Designing a nanobody against a Lachnoclostridium DUF1540 domain-containing protein

Target sequence: MTDLRCEVCNCAYNDNHLCERKNISVKGPSAESPDATCCDSFCECGHGAKNAVHGEAALETDIYCNAEDCVHNECEKCTAHSIDVRGIGASQPEGTLCATFNCRHGESSYINSSIS

Starting nanobody sequence: EVQLVESGGGLVQAGDSLRLSCTASGRIVSPLLMAWFRQAPGKEREFVSVINWAAGYTDYADSVRGRFSISADSAKNTVYLQMNSLKPEDTAVYYCAVELLLRRGGTNDYYVELHWGQGTQVTVSS

Backbone model:
Amino acid sequence: MTDLRCEVCNCAYNDNHLCERKNISVKGPSAESPDATCCDSFCECGHGAKNAVHGEAALETDIYCNAEDCVHNECEKCTAHSIDVRGIGASQPEGTLCATFNCRHGESSYINSSIS
Amino acid sequence: EVQLVESGGGLVQAGDSLRLSCTASGRIVSPLLMAWFRQAPGKEREFVSVINWAAGYTDYADSVRGRFSISADSAKNTVYLQMNSLKPEDTAVYYCAVELLLRRGGTNDYYVELHWGQGTQVTVSS
């Protein structure tokens, strides 16, 4: 079980930064940076219906993840103590990301932005 | 220290165009999600547009779809909002919001923070 904080406030399952789902799926099979990942369980609040399935929101959530290059991924399950999902203004899963993603490979796409 | 600076706002007439820009500066690894919000007087801040260039994802609020276009220049850490066919209803303070990938100095400790700009006023007269 992993502690999930979700900043995606327009997700139908978001209740005060906690998730009403018992488990979520994070996609990013070729991801080398957080912005190539997403919460595939995202459902936009009010998308055609205001009757999103409501469960009891909990901090601990099962995180399934196919981002194989993430240091926290073991056998398509997240082993991080906690994760942070973000996506301000998302209307689709691709508008979200796992901010806790960290690439095992040293030459990831996020190594090149610095100001000197 | 990270800063977001918006520019490009102003007073224009209905039917005119404006281009807003928002540049992130400081010790930044990469901008991840870049978005525009706006707030009219007496109203709540509302979503306008978002871009995730890596995912090939853009989206727009219905009220601006077809008139506004979001783009980014990742080499300049800058997001743009091209606003065409402006209406008086578009009058608001426009804010950029960016999910930035950052690194603690001298470490491999990466983290993401949401940063907001100070806002730039857009006023559209009829």

The site spans the target's helical Pro34 and Asp35, a strand and loop stretch from Arg86 to Ala99, and a helix carrying Tyr110. The binder's CDR1 and CDR2 meet target Asp35, its CDR3 reaches target Arg86 and Tyr110, and its framework covers target Ile88. Both chains are numbered sequentially, without an antibody scheme.

Nothing here is measured: all structures and outcomes are computed. Each mutant is made from and compared with the reference, the best design so far.

1. What happens with S30R in CDR1 and A55L in CDR2? Result: the mutant scores above the start and becomes the reference. Binder Ser30 has no stable partner, whereas Arg30 forms a salt bridge with target Asp35 and hydrogen bonds to target Ser33, Ser113 and the Tyr110 backbone. Binder Leu55 rests on target Ala36, where alanine only grazes the surface. Either edit could supply the gain.

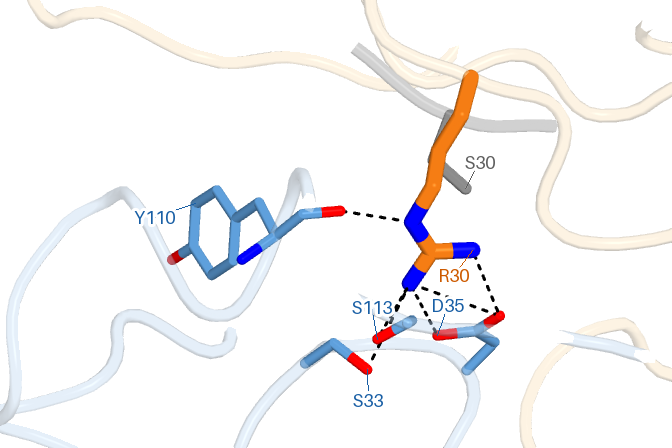
S30R with target Ser33, Asp35, Tyr110 and Ser113, showing the old side chain in gray, the new in orange and the target in blue. Throughout, dashed lines are the polar contacts of just the one model drawn; a bond that most other predictions lack is treated as absent in the text.

2. How does R30P fare alongside E113G in CDR3? Result: it scores far below the reference. No reliable placement of the binder emerges. Proline cannot supply arginine's salt bridge to target Asp35, and either proline or glycine may disturb its loop.

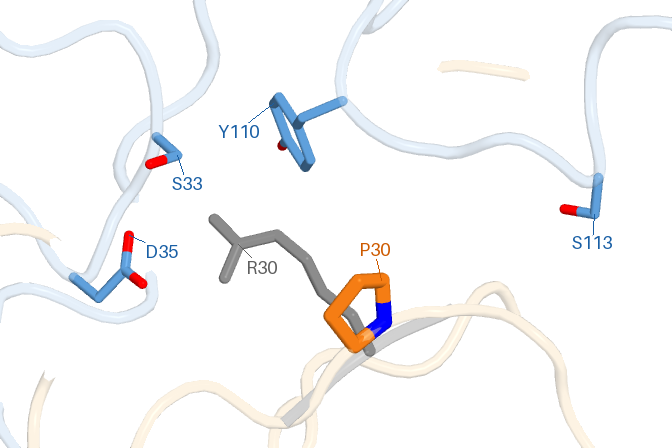
R30P with target Ser33, Asp35, Tyr110 and Ser113.

3. What about E99K and Y110L, both in CDR3? Result: the pair is predicted to be very harmful. Again the binding arrangement is uncertain. Binder Glu99 pairs with target Arg86, which lysine would plausibly repel, while Y110L removes a ring that lies against target Glu107 and Tyr110.

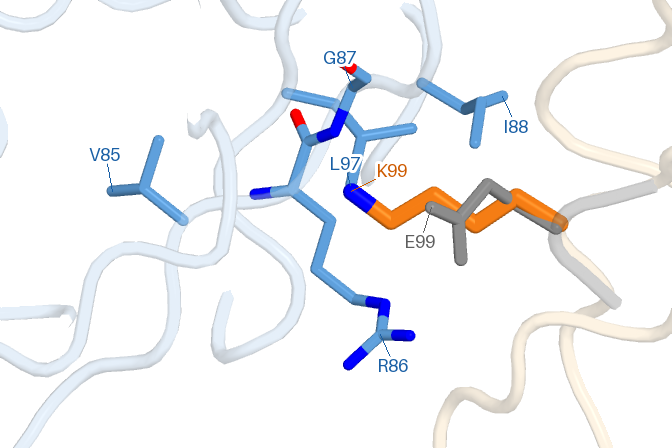
E99K, laid onto the reference's pose, with target Arg86, Gly87 and Ile88.

4. What comes of V50I in CDR2 with E99D? Result: this mutant scores below the reference. Binder Asp99 keeps the salt bridge to target Arg86, and Ile50, like valine, only brushes target Ile88. The contacts do not explain the drop.

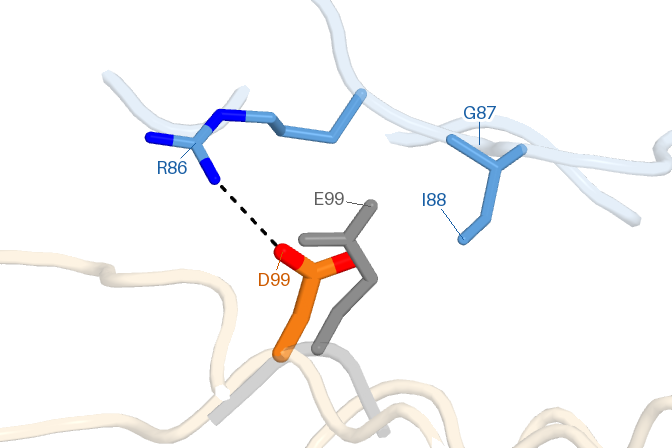
E99D with target Arg86, Gly87 and Ile88.

5. What do P31L and M34K do in CDR1? Result: they are predicted to be helpful, and both are carried forward. Binder position 31 still just skims target Asp35, and position 34 still lacks a lasting contact. Nearby, binder Arg30 trades its hydrogen bond to target Ser33 for packing against Ser33 and Asp35, and binder Leu33 reaches target Gly95. The benefit may be indirect, through the loop's shape.

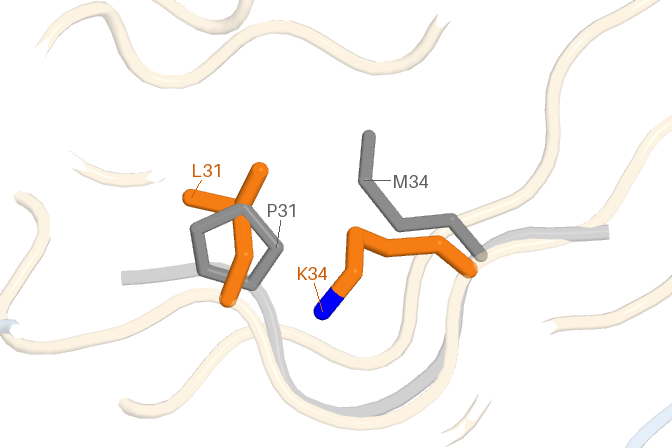
P31L and M34K, with no target residue close enough to draw.

6. Where do D59Y in CDR2 and V112F in CDR3 leave the design? Result: it scores far below the reference. Binder Tyr59 touches target Ser91 but loses aspartate's hydrogen bond to it. Binder Phe112 adds contact with target Pro34 but loses the backbone hydrogen bond to target Arg86. Extra bulk seems a poor exchange for these polar links.

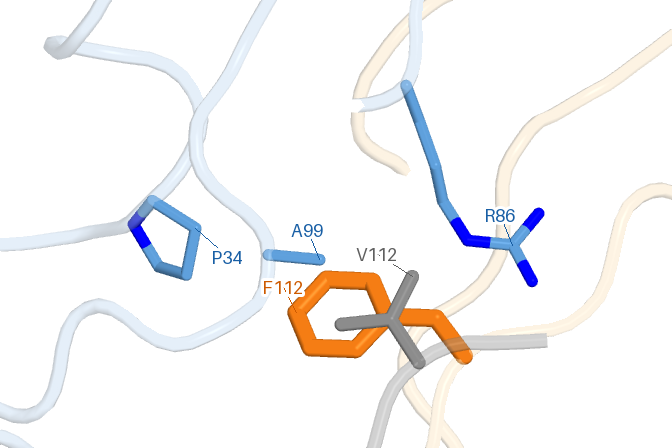
V112F with target Pro34, Arg86 and Ala99.

7. How about W53L in CDR2 with E99Y? Result: the mutant scores above the reference and replaces it. Binder Tyr99 gives up the salt bridge, but lies along target Arg86, Gly87 and Ile88 and hydrogen bonds to the Gly87 backbone. Glycine leaves its backbone accessible, which may suit a flat ring tipped with a hydroxyl. Binder position 53 has no steady contact either way, though an indirect contribution remains possible.

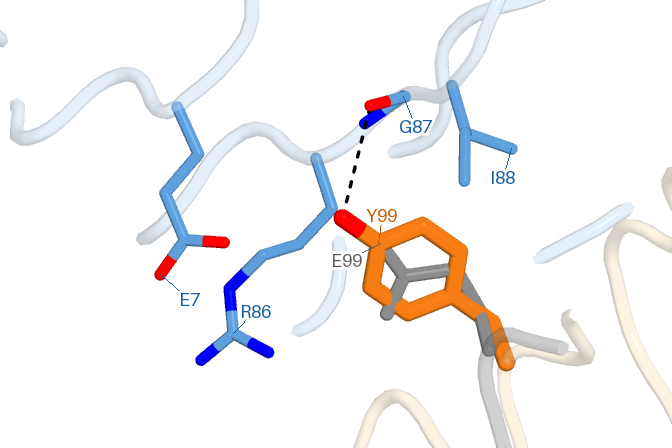
E99Y with target Glu7, Arg86, Gly87 and Ile88.

8. What follows from L32I in CDR1 and L101F in CDR3? Result: together they are predicted to be very harmful. Binder Ile32 keeps target Pro34 and Asp35 but loses Leu97, while binder Phe101 retains leucine's partners, target Pro34 and Tyr110. Binder Asn52 also loses its hydrogen bond to the target Glu94 backbone. Isoleucine branches closer to the backbone and may fit this patch less well.

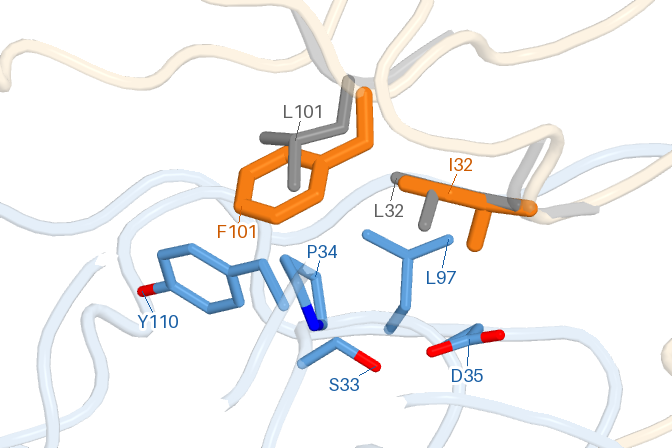
L32I and L101F with target Pro34, Asp35, Leu97 and Tyr110.

9. What if R30S and K34M restore the starting residues at those CDR1 positions? Result: the mutant scores below the reference. Serine forfeits arginine's salt bridge to target Asp35 and hydrogen bond to target Ser33. That is the visible loss, although K34M may also matter indirectly.

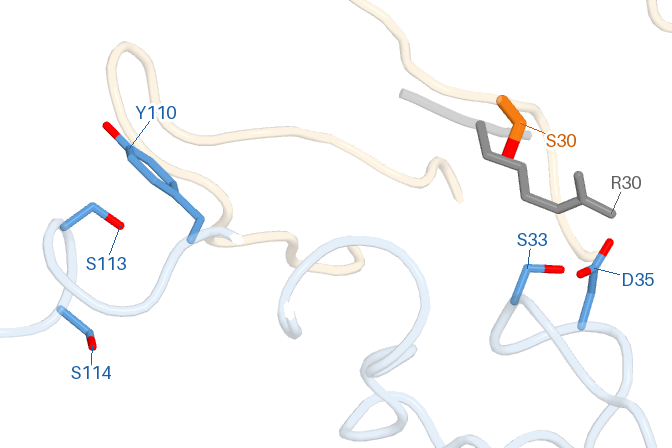
R30S with target Ser33, Asp35, Tyr110 and Ser113.

10. How do L32A and Y110R compare? Result: they are predicted to be harmful. Binder Ala32 no longer reaches target Pro34 or Leu97, and binder Arg110 drops tyrosine's contacts with target Glu107 and Tyr110. The nanobody shifts on the target, perhaps because packing thins in both places.

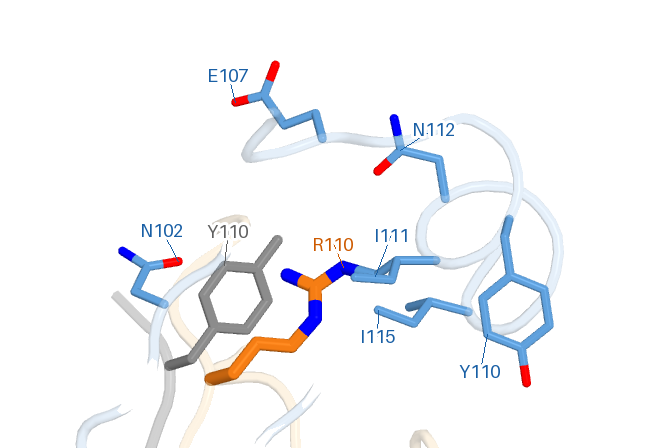
Binder Y110R with target Asn102, Glu107 and Tyr110.

11. What is the effect of L33Q in CDR1 with N108R in CDR3? Result: the pair is predicted to be harmless but no better, so the reference stays. Binder Gln33 keeps leucine's packing against target Gly87 and Leu97 and adds hydrogen bonds to the Ile88 and Gly95 backbone. Binder Arg108 gains bonds to target Asn102 and Cys103. Losses elsewhere, including binder Tyr99's bond to target Gly87, may cancel these gains.

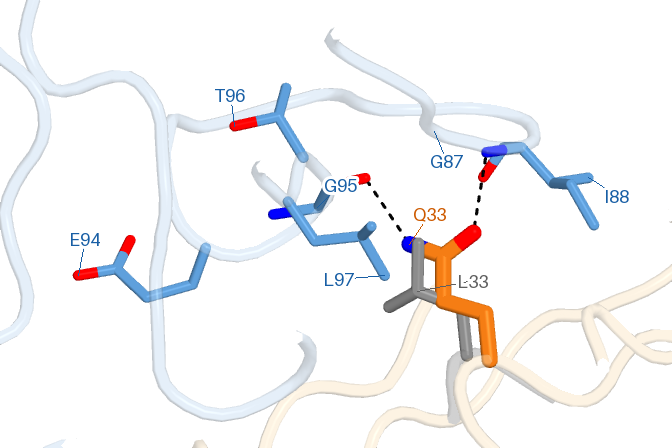
L33Q with target Gly87, Ile88, Gly95 and Leu97.

12. And L55N with Y110I? Result: this mutant scores about level with the reference and is not kept. Binder Asn55 exchanges packing against target Ala36 for a hydrogen bond to the target Glu94 backbone. Binder Ile110 loses touch with target Glu107 and Tyr110, so the ring it replaces appears dispensable, at least beside L55N.

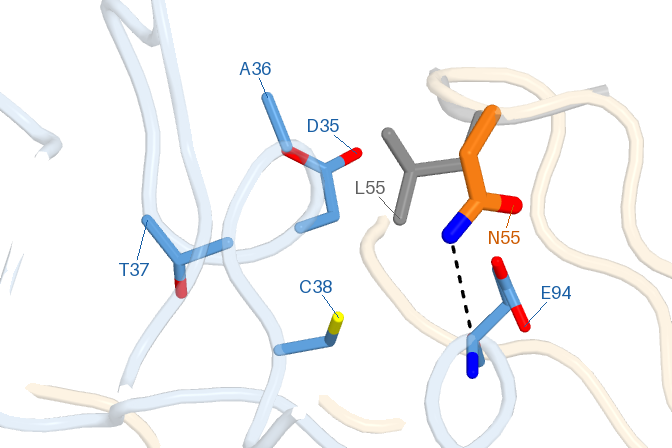
L55N with target Asp35, Ala36 and Glu94.

13. What do R30Y and L32H bring to CDR1? Result: the design scores far below the reference. Binder Tyr30 holds none of arginine's contacts. Binder His32 hydrogen bonds to target Asp35 but leaves Pro34 and Leu97, and the nanobody moves. The new polar bonds apparently cannot replace the lost charge pairing and nonpolar fit.

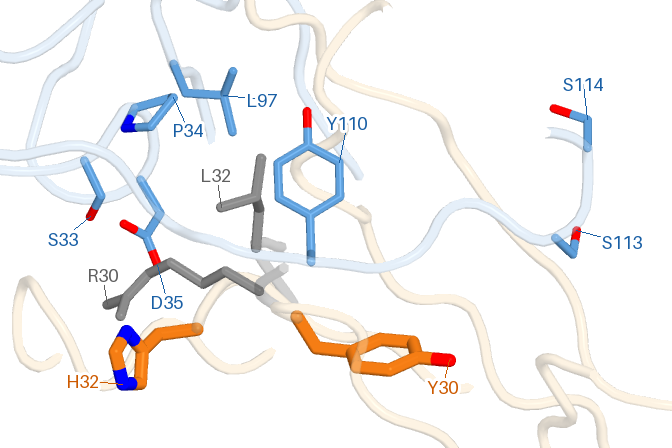
R30Y and L32H with target Ser33, Pro34, Asp35 and Leu97.

14. How does CDR2 take A54Y and L55F? Result: the edits are predicted to be harmless, with no clear gain, and the reference stands. Binder Tyr54 meets target Asp35 and Ala36 as alanine does, while Phe55 extends leucine's footprint to target Thr37 and Cys38. This edge seems to have room for rings without rewarding them.

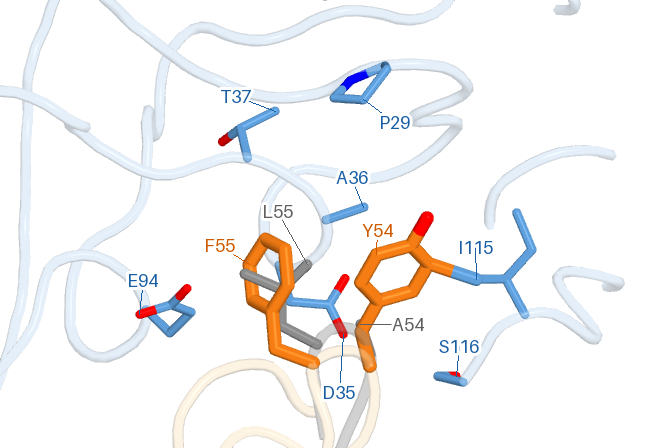
L55F and A54Y with target Asp35, Ala36, Thr37 and Glu94.

15. What happens when N52Q in CDR2 joins Y99A? Result: the combination is predicted to be very harmful. Binder Ala99 merely grazes target Ile88, losing tyrosine's packing and its bond to target Gly87. Binder Gln52 keeps the hydrogen bond to the target backbone at Asp35 but not at Glu94. The binding position shifts, and either edit may contribute.

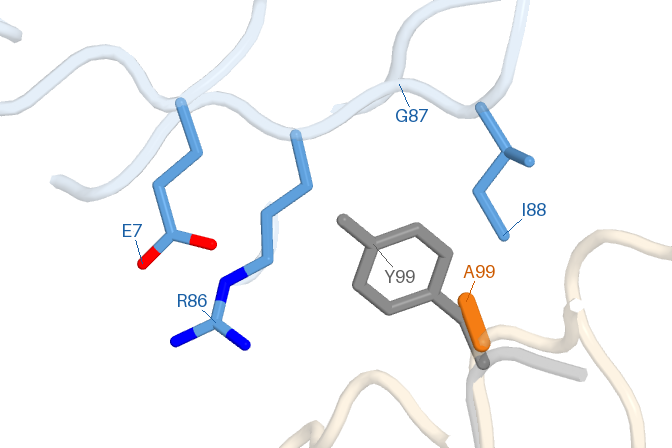
Y99A with target Glu7, Arg86, Gly87 and Ile88.

16. What of N52R and A54K in CDR2? Result: the mutant scores below the reference. Binder Arg52 gains a salt bridge to target Asp35 and further bonds to the target backbone, while Lys54 keeps alanine's partners. However, binder Arg30 loses its own bridge to Asp35, and binder Leu32 loses target Pro34. The arginines may be competing for the same carboxylate.

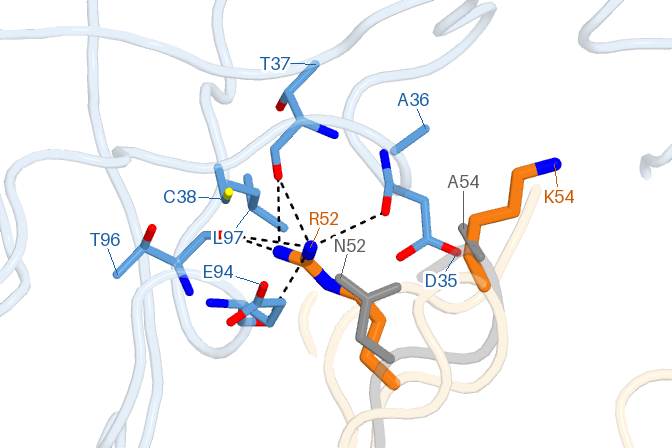
N52R and A54K with target Asp35, Ala36, Thr37, Glu94 and Thr96.

17. How does R30H fare with A97F at the base of CDR3? Result: the pair is predicted to be harmful. Binder His30 hydrogen bonds to target Asp35 but lacks arginine's salt bridge. Binder Phe97 presses on target Ile88, which alanine scarcely reaches, yet binder Leu114 and Trp116 lose that residue, suggesting that the ring displaces existing packing.

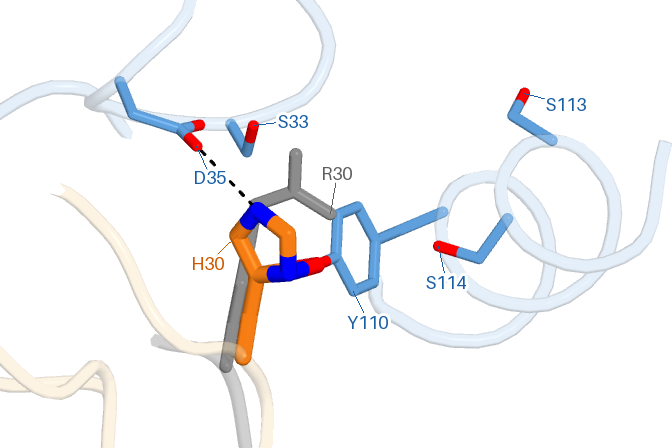
R30H with target Ser33, Asp35 and Tyr110.

The best design is mutant 7, which carries S30R, P31L, M34K, W53L, A55L and E99Y. It scores far above the start, and its interface is predicted with confidence.

Final sequence: EVQLVESGGGLVQAGDSLRLSCTASGRIVRLLLKAWFRQAPGKEREFVSVINLALGYTDYADSVRGRFSISADSAKNTVYLQMNSLKPEDTAVYYCAVYLLLRRGGTNDYYVELHWGQGTQVTVSS

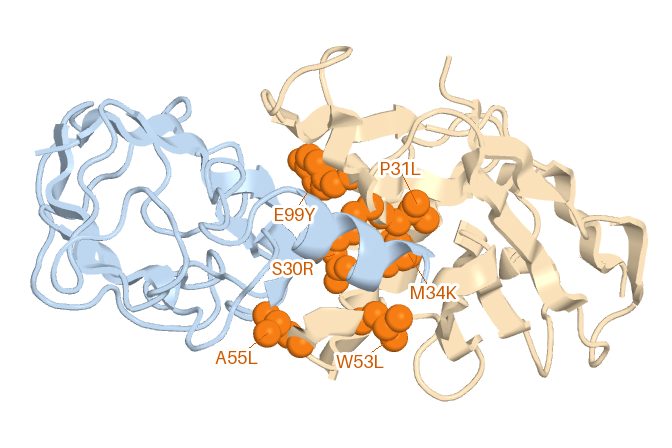
The final complex, with the target in pale blue, the binder in pale orange and side chains that differ from the start as orange spheres.

What does this target want from a binder? Because the edits come in pairs, preferences at single positions are inferences. The predictions favor a long, positive Arg30 facing target Asp35, a nonpolar Leu32 spanning target Pro34 and Leu97, and an aromatic Tyr99 lying along target Arg86 to Ile88. They also favor keeping the hydrogen bonds from binder Asn52, Asp59 and the Val112 backbone, and the hydrophobic cover that binder Phe37, Leu114 and Trp116 give target Ile88. Binder positions 33, 54, 55 and 108 look more forgiving.

The predictions disfavor replacing binder Arg30 or Leu32, putting a short or positive side chain at 99, adding a rival positive charge at 52, and introducing bulk at 59, 97 or 112 that costs existing contacts.